Binder design lecture notes: changing a minibinder against a glyoxalase, one variant at a time

The target is Glyoxalase from a Chloroflexota bacterium, and the binder is a 78-residue minibinder.

Target sequence: MITKLTHVTLMVQDQEEAANWFMENLGLIKVSDSPMGENARWVTLGIQNQPGLEIILQHYTWGPGDATEAGRAARIGKEQGFIFQVDDCHKMTAEMKTKGVKFVMEPSDFPWGIQAMFLDLYGNCHSLSQPPSQA

Starting binder sequence: RSLEFWRERFDSVGDDRDSRKEFIRLAVENLDDFVEFLEDIFERMVSASGVDLDPEEFYRIYEQLLQTFMVNAPQLLR

Predicted structure:
Amino acid sequence: MITKLTHVTLMVQDQEEAANWFMENLGLIKVSDSPMGENARWVTLGIQNQPGLEIILQHYTWGPGDATEAGRAARIGKEQGFIFQVDDCHKMTAEMKTKGVKFVMEPSDFPWGIQAMFLDLYGNCHSLSQPPSQA
Amino acid sequence: RSLEFWRERFDSVGDDRDSRKEFIRLAVENLDDFVEFLEDIFERMVSASGVDLDPEEFYRIYEQLLQTFMVNAPQLLR
């Protein structure tokens, strides 16, 4: 049986720049950053207290053949973003805005929780989702 | 159900679990209408944000808002 999902991918222009952006603005942590052959690097980010799930920051030049490189580059900024659960959506948003992060949707209190939507460094849209109170 | 009906119900939801649960139940039972209503809300929020989205970007991002409903709503209906 499948036991877990371990990796998801985000296509990036520059792995160091992207890693720094997510670490500084979202508080993600770097899990892997190592050479992968002569011309590539394996860079992954994780979430504190959620081991076993990593976001691969894939450089667009890494992949089979030159013919597919343009397709990977075209995905940058055009991908479905992630939904990040947060404990305090308003506080997290306020902190991110002081760092210059642009929000498409400010924290809004829906019946199913507080939701906000922001753009990453490439313009992909991600969500901050505060689940409804358990009480 | 009209958008006015949904707006009034949405605006009247209280902070308590029972009030939120009643809205969620209504939305699940009338999903097509709810989806149209949520799209209207999202369009207004994006307009207020000042972010200029083309139609493809708009619907890709709207789909994510709808996913937040699908992720969280079942927990309230239990």

Every structure and every change in binding described here comes from a structure prediction model's view of the interface; none of it has been measured in a laboratory.

The first variant carries a single substitution, L38K, in helix 3 of the binder. In the starting design, which is the first incumbent, L38 lies against two aromatic residues of the target, F110 and W112. The variant is predicted to bind worse, so L38 stays. The model does not place K38 reliably, so its new contacts cannot be read. A likely reason is that lysine brings a positive charge to a spot where the target offers mostly nonpolar surface.

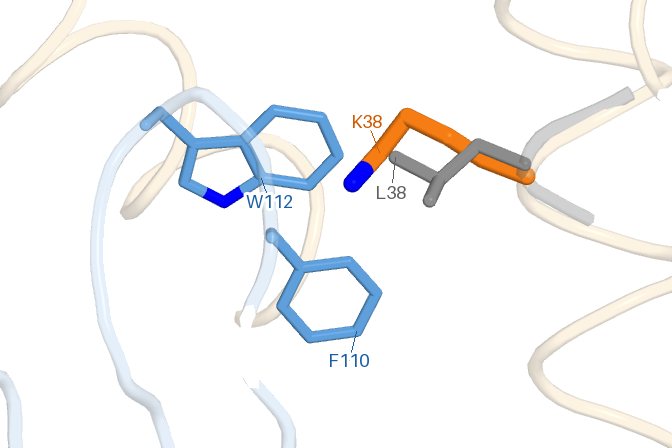
L38K on the binder, with the old side chain in gray, the new one in orange and the target's F110 and W112 in blue. These views use one predicted model apiece and draw its polar contacts as dashes; a bond that most other predictions lack is treated as absent in the text.

The next variant is Q64M/A73L, with both changes in helix 4. Q64 touches the target's I83, M117 and H126, and its side chain hydrogen-bonds to S127 and to the backbone of C125 and S127. A73 only grazes the target's W112. Predicted binding is weaker, and the incumbent stands. M64 now rests on the target's Q80, G81, I83 and S127, while L73 has no lasting contact. Methionine cannot replace the hydrogen bonds glutamine made, which may be part of the cost, though the two substitutions were not separated.

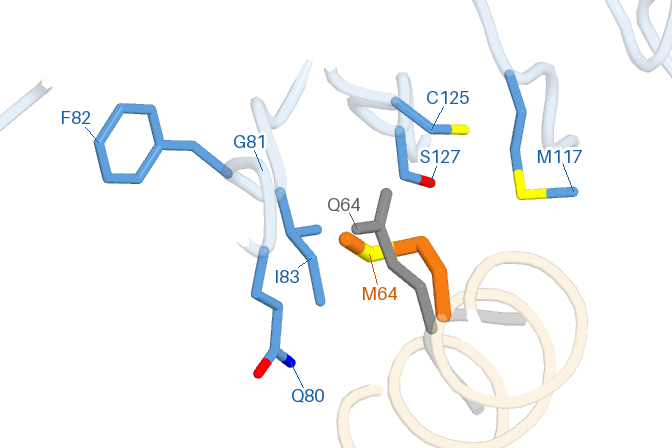
Q64M on the binder, shown with the target's Q80, G81, F82, I83, M117, C125 and S127.

R20T/Q64Y changes helix 2 and helix 4 together. R20 forms a salt bridge with the target's D109, hydrogen-bonds to the backbone of F110 and P111, and lies against P111. Q64 has the contacts just described. This pair is computed to be strongly unfavorable, and neither substitution is kept. Neither new side chain is placed with confidence. Threonine is short and uncharged, so it cannot pair with D109 as arginine does; that may contribute, but the effect of Y64 cannot be told apart from it.

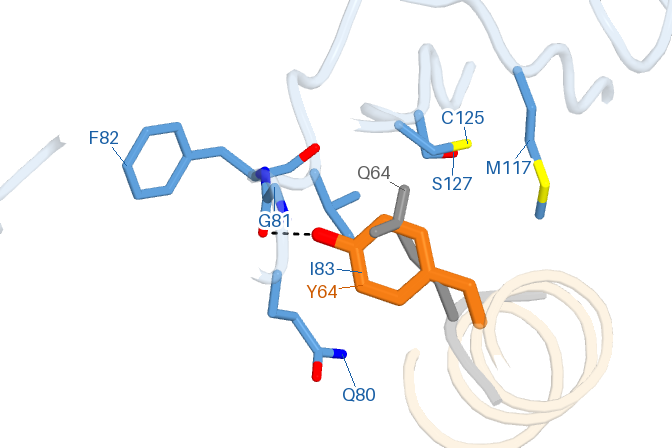
Q64Y on the binder, shown with the target's Q80, G81, F82, I83, M117, C125 and S127.

R17Q/E57R/N72E alters the polar and charged side chains of helices 2 and 4. R17 makes only slight contact with the target's S133 and A135, E57 forms a salt bridge with K78, and N72 touches W112 and P132 while hydrogen-bonding to S129. The variant is predicted to be neutral, about level with the incumbent, which is retained. Q17 hydrogen-bonds to the backbone of S133, R57 does the same with G123, and E72 touches W112 and P131. The new contacts may roughly offset the lost ones, including the K78 salt bridge, but the total does not show what each substitution does alone.

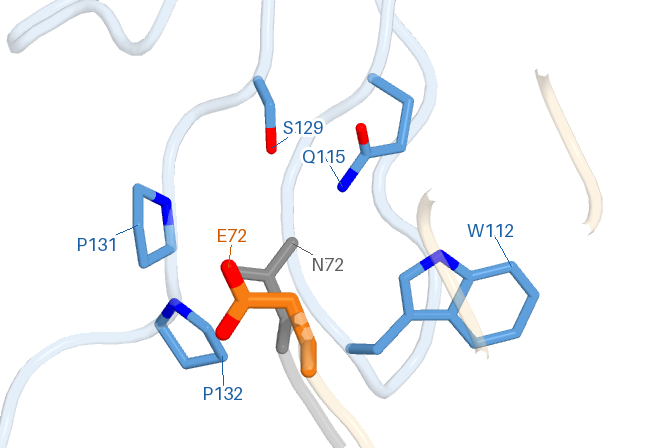
N72E on the binder, shown with the target's W112, Q115, S129, P131 and P132.

R20Y/L38I returns to two positions already seen. In the incumbent, R20 still pairs with the target's D109 and reaches the backbone of F110 and P111, and L38 still sits against F110 and W112. The model expects much weaker binding, and both original residues remain. It gives no dependable placement for Y20 or I38. Tyrosine, like threonine before it, lacks the positive charge that matches D109, which is a plausible part of the loss. Isoleucine is close to leucine in size and polarity, but its own effect is hidden by the pairing.

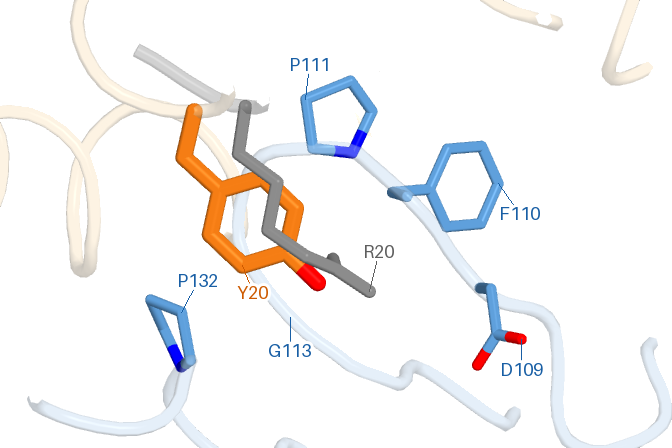
R20Y on the binder, shown with the target's D109, F110, P111, G113 and P132.

Q64F/L65N swaps the character of two neighbors in helix 4: the polar residue becomes nonpolar and the nonpolar one polar. Q64 holds its hydrogen bonds around the target's C125 and S127, while L65 lies against M105, F110 and M117. The variant is predicted to bind worse, and the incumbent is unchanged. Neither new side chain has a reliable position. Phenylalanine has no polar group to satisfy the partners of Q64, and asparagine is a poor match for nonpolar neighbors; either could account for the loss.

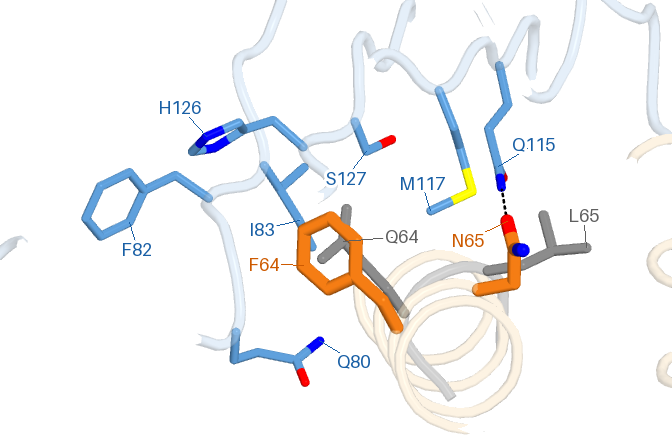
Q64F and L65N on the binder, shown with the target's Q80, F82, I83, Q115, M117, H126 and S127.

F10Y is a single substitution in helix 1, where F10 rests on the target's F110 and P111. Predicted binding hardly moves, and F10 is kept. Y10 touches the same two residues. Tyrosine retains the aromatic ring and adds only a hydroxyl group, so it is reasonable to infer that the ring does most of the work here and that the extra polar group neither helps nor hurts much.

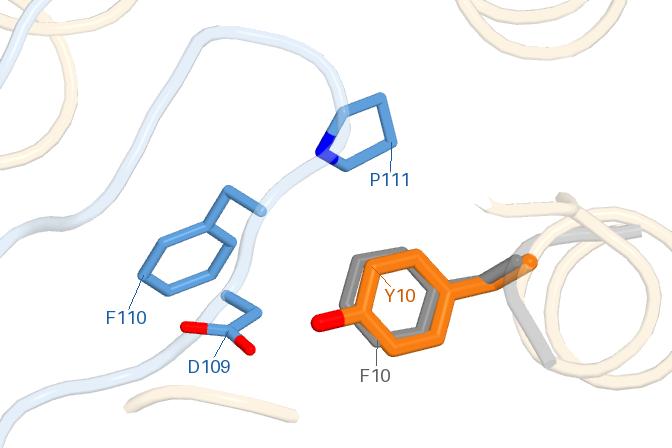
F10Y on the binder, shown with the target's D109, F110 and P111.

F34K/Q64S/N72L spans helices 3 and 4. F34 sits against the target's W112, Q64 serves the polar patch around C125 and S127, and N72 touches W112 and P132 and hydrogen-bonds to S129. Together the three substitutions are predicted to be highly deleterious, so none is carried forward. The model offers no trustworthy position for any of the new side chains. Replacing an aromatic ring beside W112 with a charged lysine is one likely source of trouble, but the variant does not isolate it.

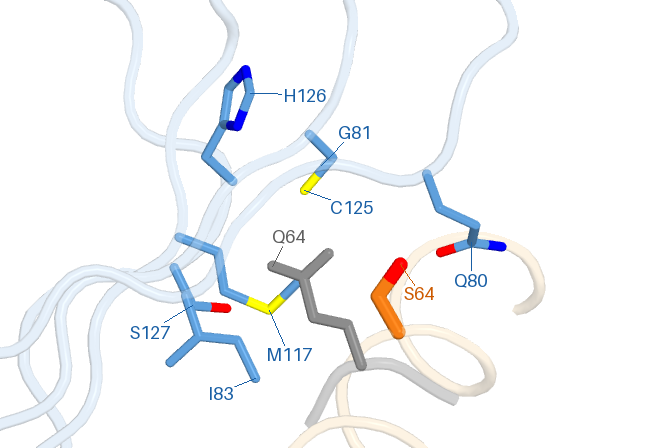
Q64S on the binder, shown with the target's Q80, G81, I83, M117, C125, H126 and S127.

M45L/N72M/L76V adjusts side chains in helices 3 and 4. M45 touches the target's M105 and F110, N72 touches W112 and P132 with a hydrogen bond to S129, and L76 touches P132. This variant is predicted to bind better and becomes the incumbent, with all three substitutions carried forward. L45 keeps M105, M72 reaches W112, G113, Q115 and S129, and V76 meets both W112 and P132. Methionine is longer and less polar than asparagine, which may suit the surface around W112, though the gain belongs to the trio. The salt bridge between E57 and the target's K78 is absent here, yet the prediction still improves.

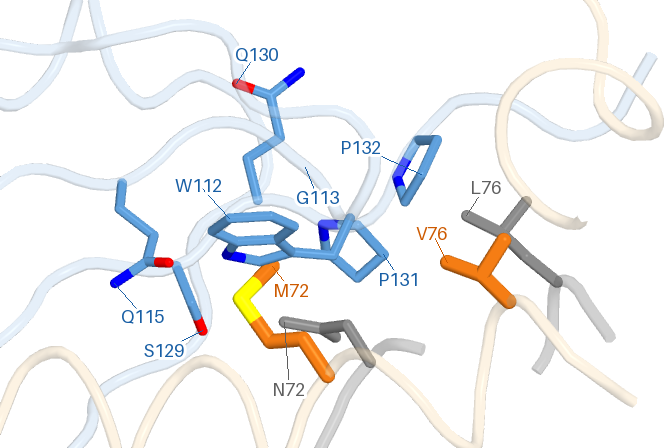
N72M and L76V on the binder, shown with the target's W112, G113, Q115, S129, Q130, P131 and P132.

F34Y/Q67L/M72L is built on that new incumbent. F34 lies against the target's W112, Q67 hydrogen-bonds to Q80, and M72 covers W112, G113, Q115 and S129. Predicted binding is far weaker, and the incumbent holds. Y34 still meets W112, L67 makes only slight contact with Q80, and L72 keeps W112 alone. Leucine is shorter than methionine, which fits the smaller set of contacts at position 72. Leucine also cannot hydrogen-bond to Q80, and the three effects remain mixed.

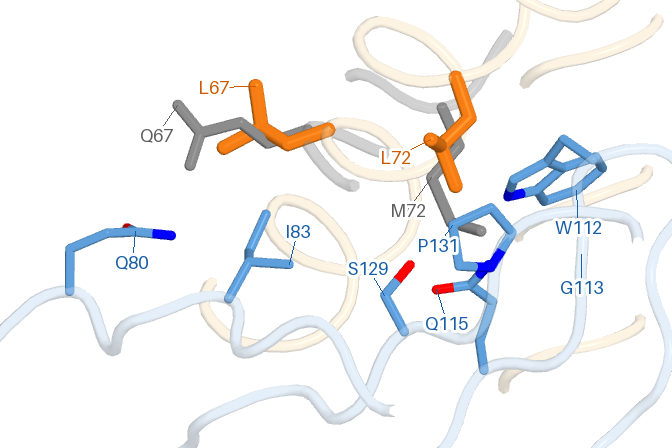
M72L and Q67L on the binder, shown with the target's Q80, I83, W112, G113, Q115, S129 and P131.

V46A/V51Q/Q64R touches helix 3, the loop after it and helix 4. V46 brushes the target's V104, V51 rests on V104, and Q64 contacts M117, with hydrogen bonds to S127 and to the backbone of C125. The combination is computed to be unfavorable, and all three original residues stay. A46 loses its contact and Q51 keeps V104. R64 hydrogen-bonds to the backbone of G81 and touches G81, I83, M117 and C125. Contact at position 64 is therefore plentiful, so quantity alone does not explain the result; the larger, charged arginine may simply fit less well than glutamine.

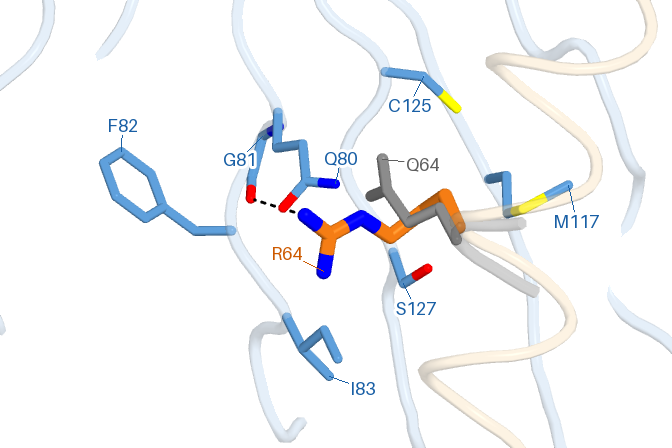
Q64R on the binder, shown with the target's Q80, G81, F82, I83, M117, C125 and S127.

I24F/V46F/Q64P puts larger rings into helices 2 and 3 and a proline into helix 4. I24 lies against the target's P111 and W112, V46 brushes V104, and Q64 keeps the contacts just listed. The model predicts a large loss of binding, and nothing is adopted. None of the three new residues is placed with confidence. Proline is known to disrupt helices, so P64 could disturb helix 4 as well as remove glutamine's hydrogen bonds, but the two new phenylalanines may matter too.

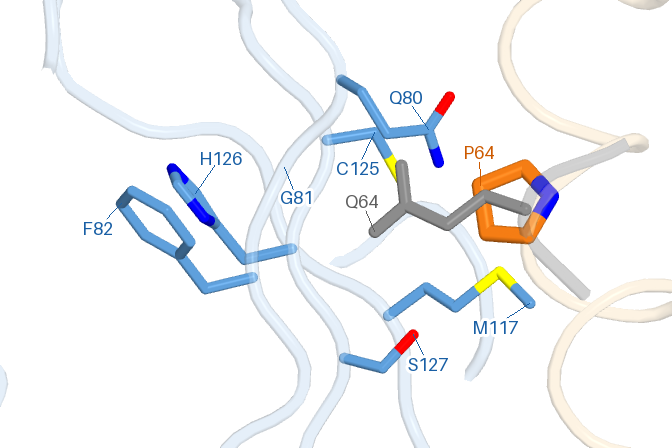
Q64P on the binder, shown with the target's Q80, G81, F82, M117, C125, H126 and S127.

L65H is a lone substitution in helix 4. L65 in the incumbent touches the target's M105 and M117. Binding is predicted to improve, and H65 joins the incumbent. H65 touches M105, F110 and M117. Histidine has an aromatic ring that can sit beside methionine and phenylalanine while bringing some polarity, which may be why it suits this spot. Because nothing else changed, the predicted gain can be assigned to this substitution.

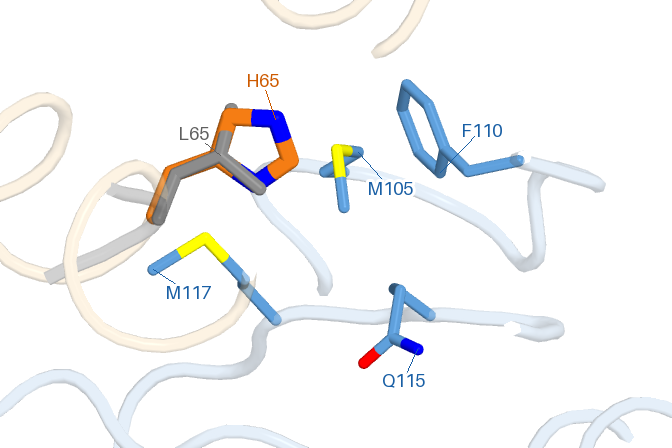
L65H on the binder, shown with the target's M105, F110, Q115 and M117.

I24T/I41H pairs helix 2 with helix 3. I24 lies against the target's P111 and W112, and I41 against F110. The prediction is neutral, and the incumbent is left as it was. T24 only skims P111 and W112, while H41 still meets F110. Threonine is smaller and more polar than isoleucine, which fits its weaker contact. Whether H41 makes up for that, or neither change matters much, cannot be decided from this pair.

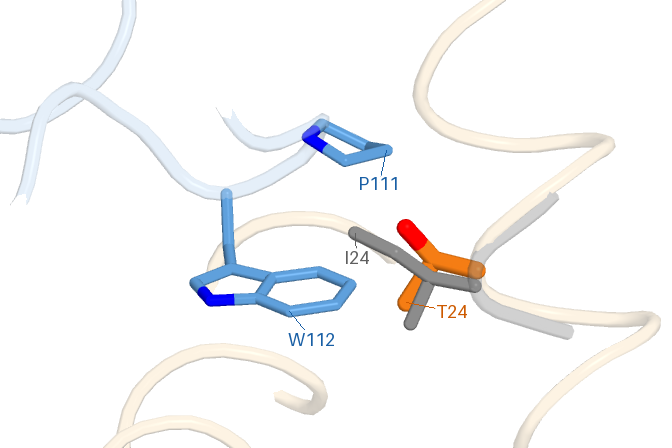
I24T on the binder, shown with the target's P111 and W112.

I41H/F42L/S49T tries histidine at position 41 again, this time with two other helix 3 changes. I41 touches the target's F110, F42 touches M105 and M117, and S49 touches V104. The set is predicted to be beneficial, and all three substitutions enter the incumbent. H41 keeps F110, L42 keeps M117, and T49 keeps V104. Threonine adds a methyl group to serine, which may suit the nonpolar V104. Credit still has to be shared, since no variant tests these changes singly.

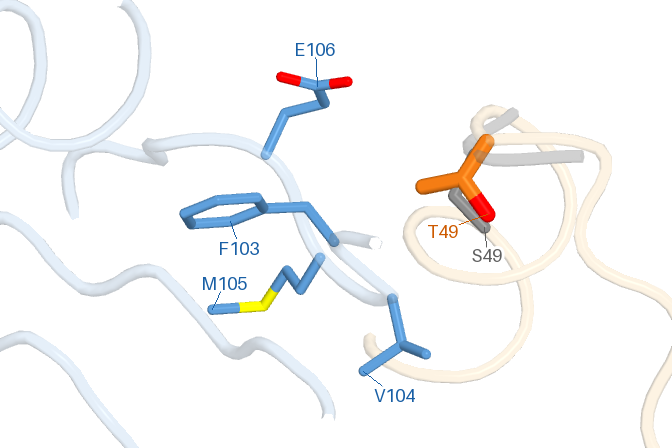
S49T on the binder, shown with the target's F103, V104, M105 and E106.

F23M is a single substitution in helix 2, where F23 rests on the target's P111. Predicted binding falls sharply, and F23 is retained. M23 still touches P111, so the direct contacts do not explain the size of the drop. One inference is that the flat aromatic ring matters here in a way flexible methionine cannot match, although both side chains are nonpolar.

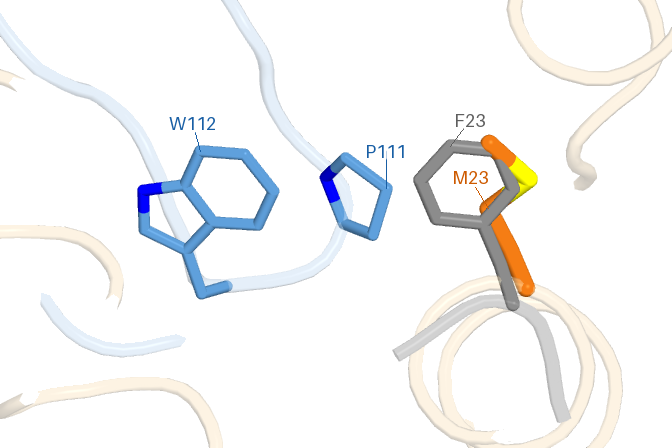
F23M on the binder, shown with the target's P111 and W112.

D54S/I61A combines a loop position with one in helix 4. D54 has no lasting contact with the target, while I61 lies against V104, M117 and C125. The variant is predicted to bind better, and both substitutions are carried forward. S54 still has no lasting contact, and A61 only skims M117 and C125. Direct contact at these positions shrinks, so it does not account for the gain. Alanine's small size may let neighboring side chains settle better: L42 now also touches M105, and L53 meets V104.

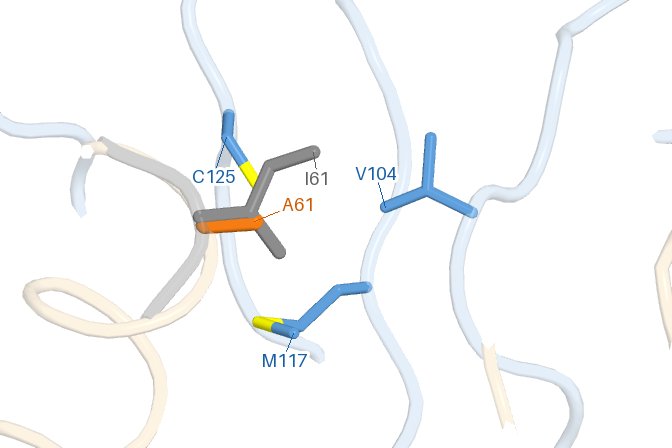
I61A on the binder, shown with the target's V104, M117 and C125.

R17Y/R60Q/Q64S changes helix 2 and two positions in helix 4. R17 touches the target's A135. R60 touches K78 despite their like charges. Q64 hydrogen-bonds to Q80, S127 and the backbone of G81 and F82, and also contacts M117, C125 and H126. Together the changes are predicted to be severely deleterious, and the incumbent remains. Y17 gains P132, S133 and Q134, and Q60 merely skims G123. S64 loses its hydrogen bonds and keeps only light contact with M117, C125 and S127. Serine is shorter than glutamine, a likely reason for that lost reach, though not proof that it drives the whole result.

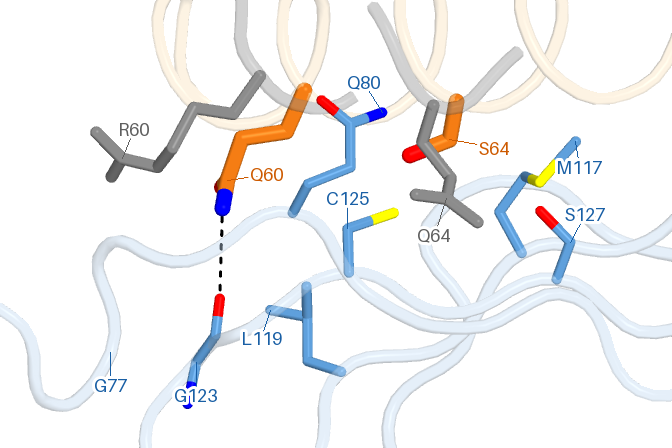
Q64S and R60Q on the binder, shown with the target's G77, Q80, M117, L119, G123, C125 and S127.

L42A/E63R/Q67W changes helix 3 and two positions in helix 4. L42 lies against the target's M105 and M117, E63 brushes Q80, and Q67 brushes Q80 and I83. Binding is predicted to be much weaker, and none of the three is adopted. The model settles on no reliable position for the new side chains. Alanine is much smaller than leucine and would cover less of the two methionines, which may contribute, but the new arginine and the bulky tryptophan cannot be cleared.

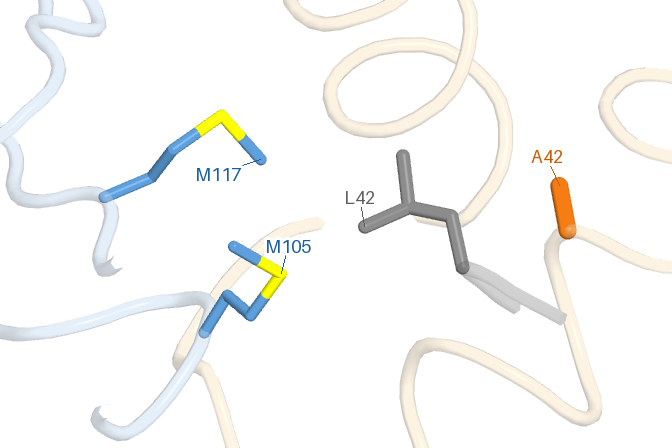
L42A on the binder, laid onto the earlier design's pose, with the target's M105 and M117.

The overall best is therefore the incumbent set by D54S/I61A. It differs from the start by I41H, F42L, M45L, S49T, D54S, I61A, L65H, N72M and L76V, and is predicted to bind far better than the starting design.

Final binder sequence: RSLEFWRERFDSVGDDRDSRKEFIRLAVENLDDFVEFLEDHLERLVSATGVDLSPEEFYRAYEQHLQTFMVMAPQVLR

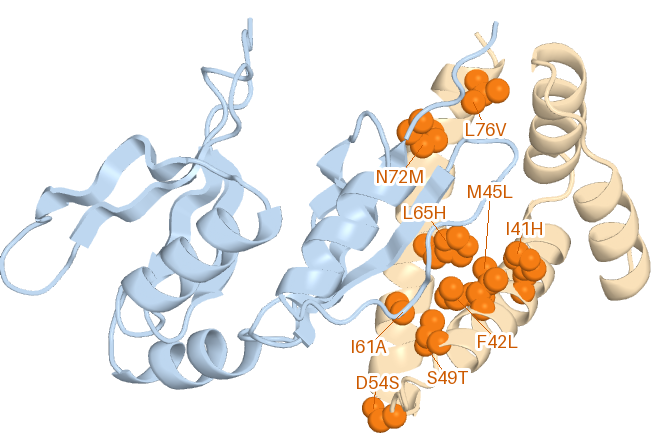
The whole final complex, with the target in pale blue, the binder in pale orange and the side chains that differ from the start as orange spheres.

What does this target want from a binder? The predictions favor a broad nonpolar face with a few well-placed polar groups. Around the target's P111 and W112, the binder's F10, F23, I24, F34, L38, F69, M72 and V76 carry the contact. F23 has the clearest support, since methionine alone costs a great deal there. F10 tolerates tyrosine, so an aromatic ring seems to be enough. At position 38, lysine alone is unfavorable, which argues against placing a charge beside F110 and W112. Position 72 appears in a favorable set as methionine and in unfavorable sets as leucine, but always with other changes.

Around the target's M105, F110 and M117, the final design uses H41, L42, L45 and H65. Only the histidine at 65 is supported by a substitution made alone. Medium-sized nonpolar side chains at 42 and 45 belong to favorable combinations, and trimming 42 to alanine belongs to a poor one. Near V104, T49 and L53 offer small to medium nonpolar contact, and a small residue at 61 is compatible with the best prediction.

Position 64 calls for a polar side chain long enough to hydrogen-bond around the target's Q80, G81, F82 and S127. Methionine, tyrosine, phenylalanine, serine, arginine and proline all appear there in variants predicted to be worse, never alone, so keeping glutamine is a consistent hint and not an isolated result. R20 deserves similar care: both variants that replace it fare much worse, again in company. Its salt bridge with D109 is not among the final design's predicted contacts, however, so charge pairing may not be its only role.

The broader advice is to match the surface before adding contacts. The predictions favor keeping aromatic and nonpolar side chains where the target is nonpolar, saving polar ones for places with partners, and testing a promising substitution alone before trusting the credit it receives in a group.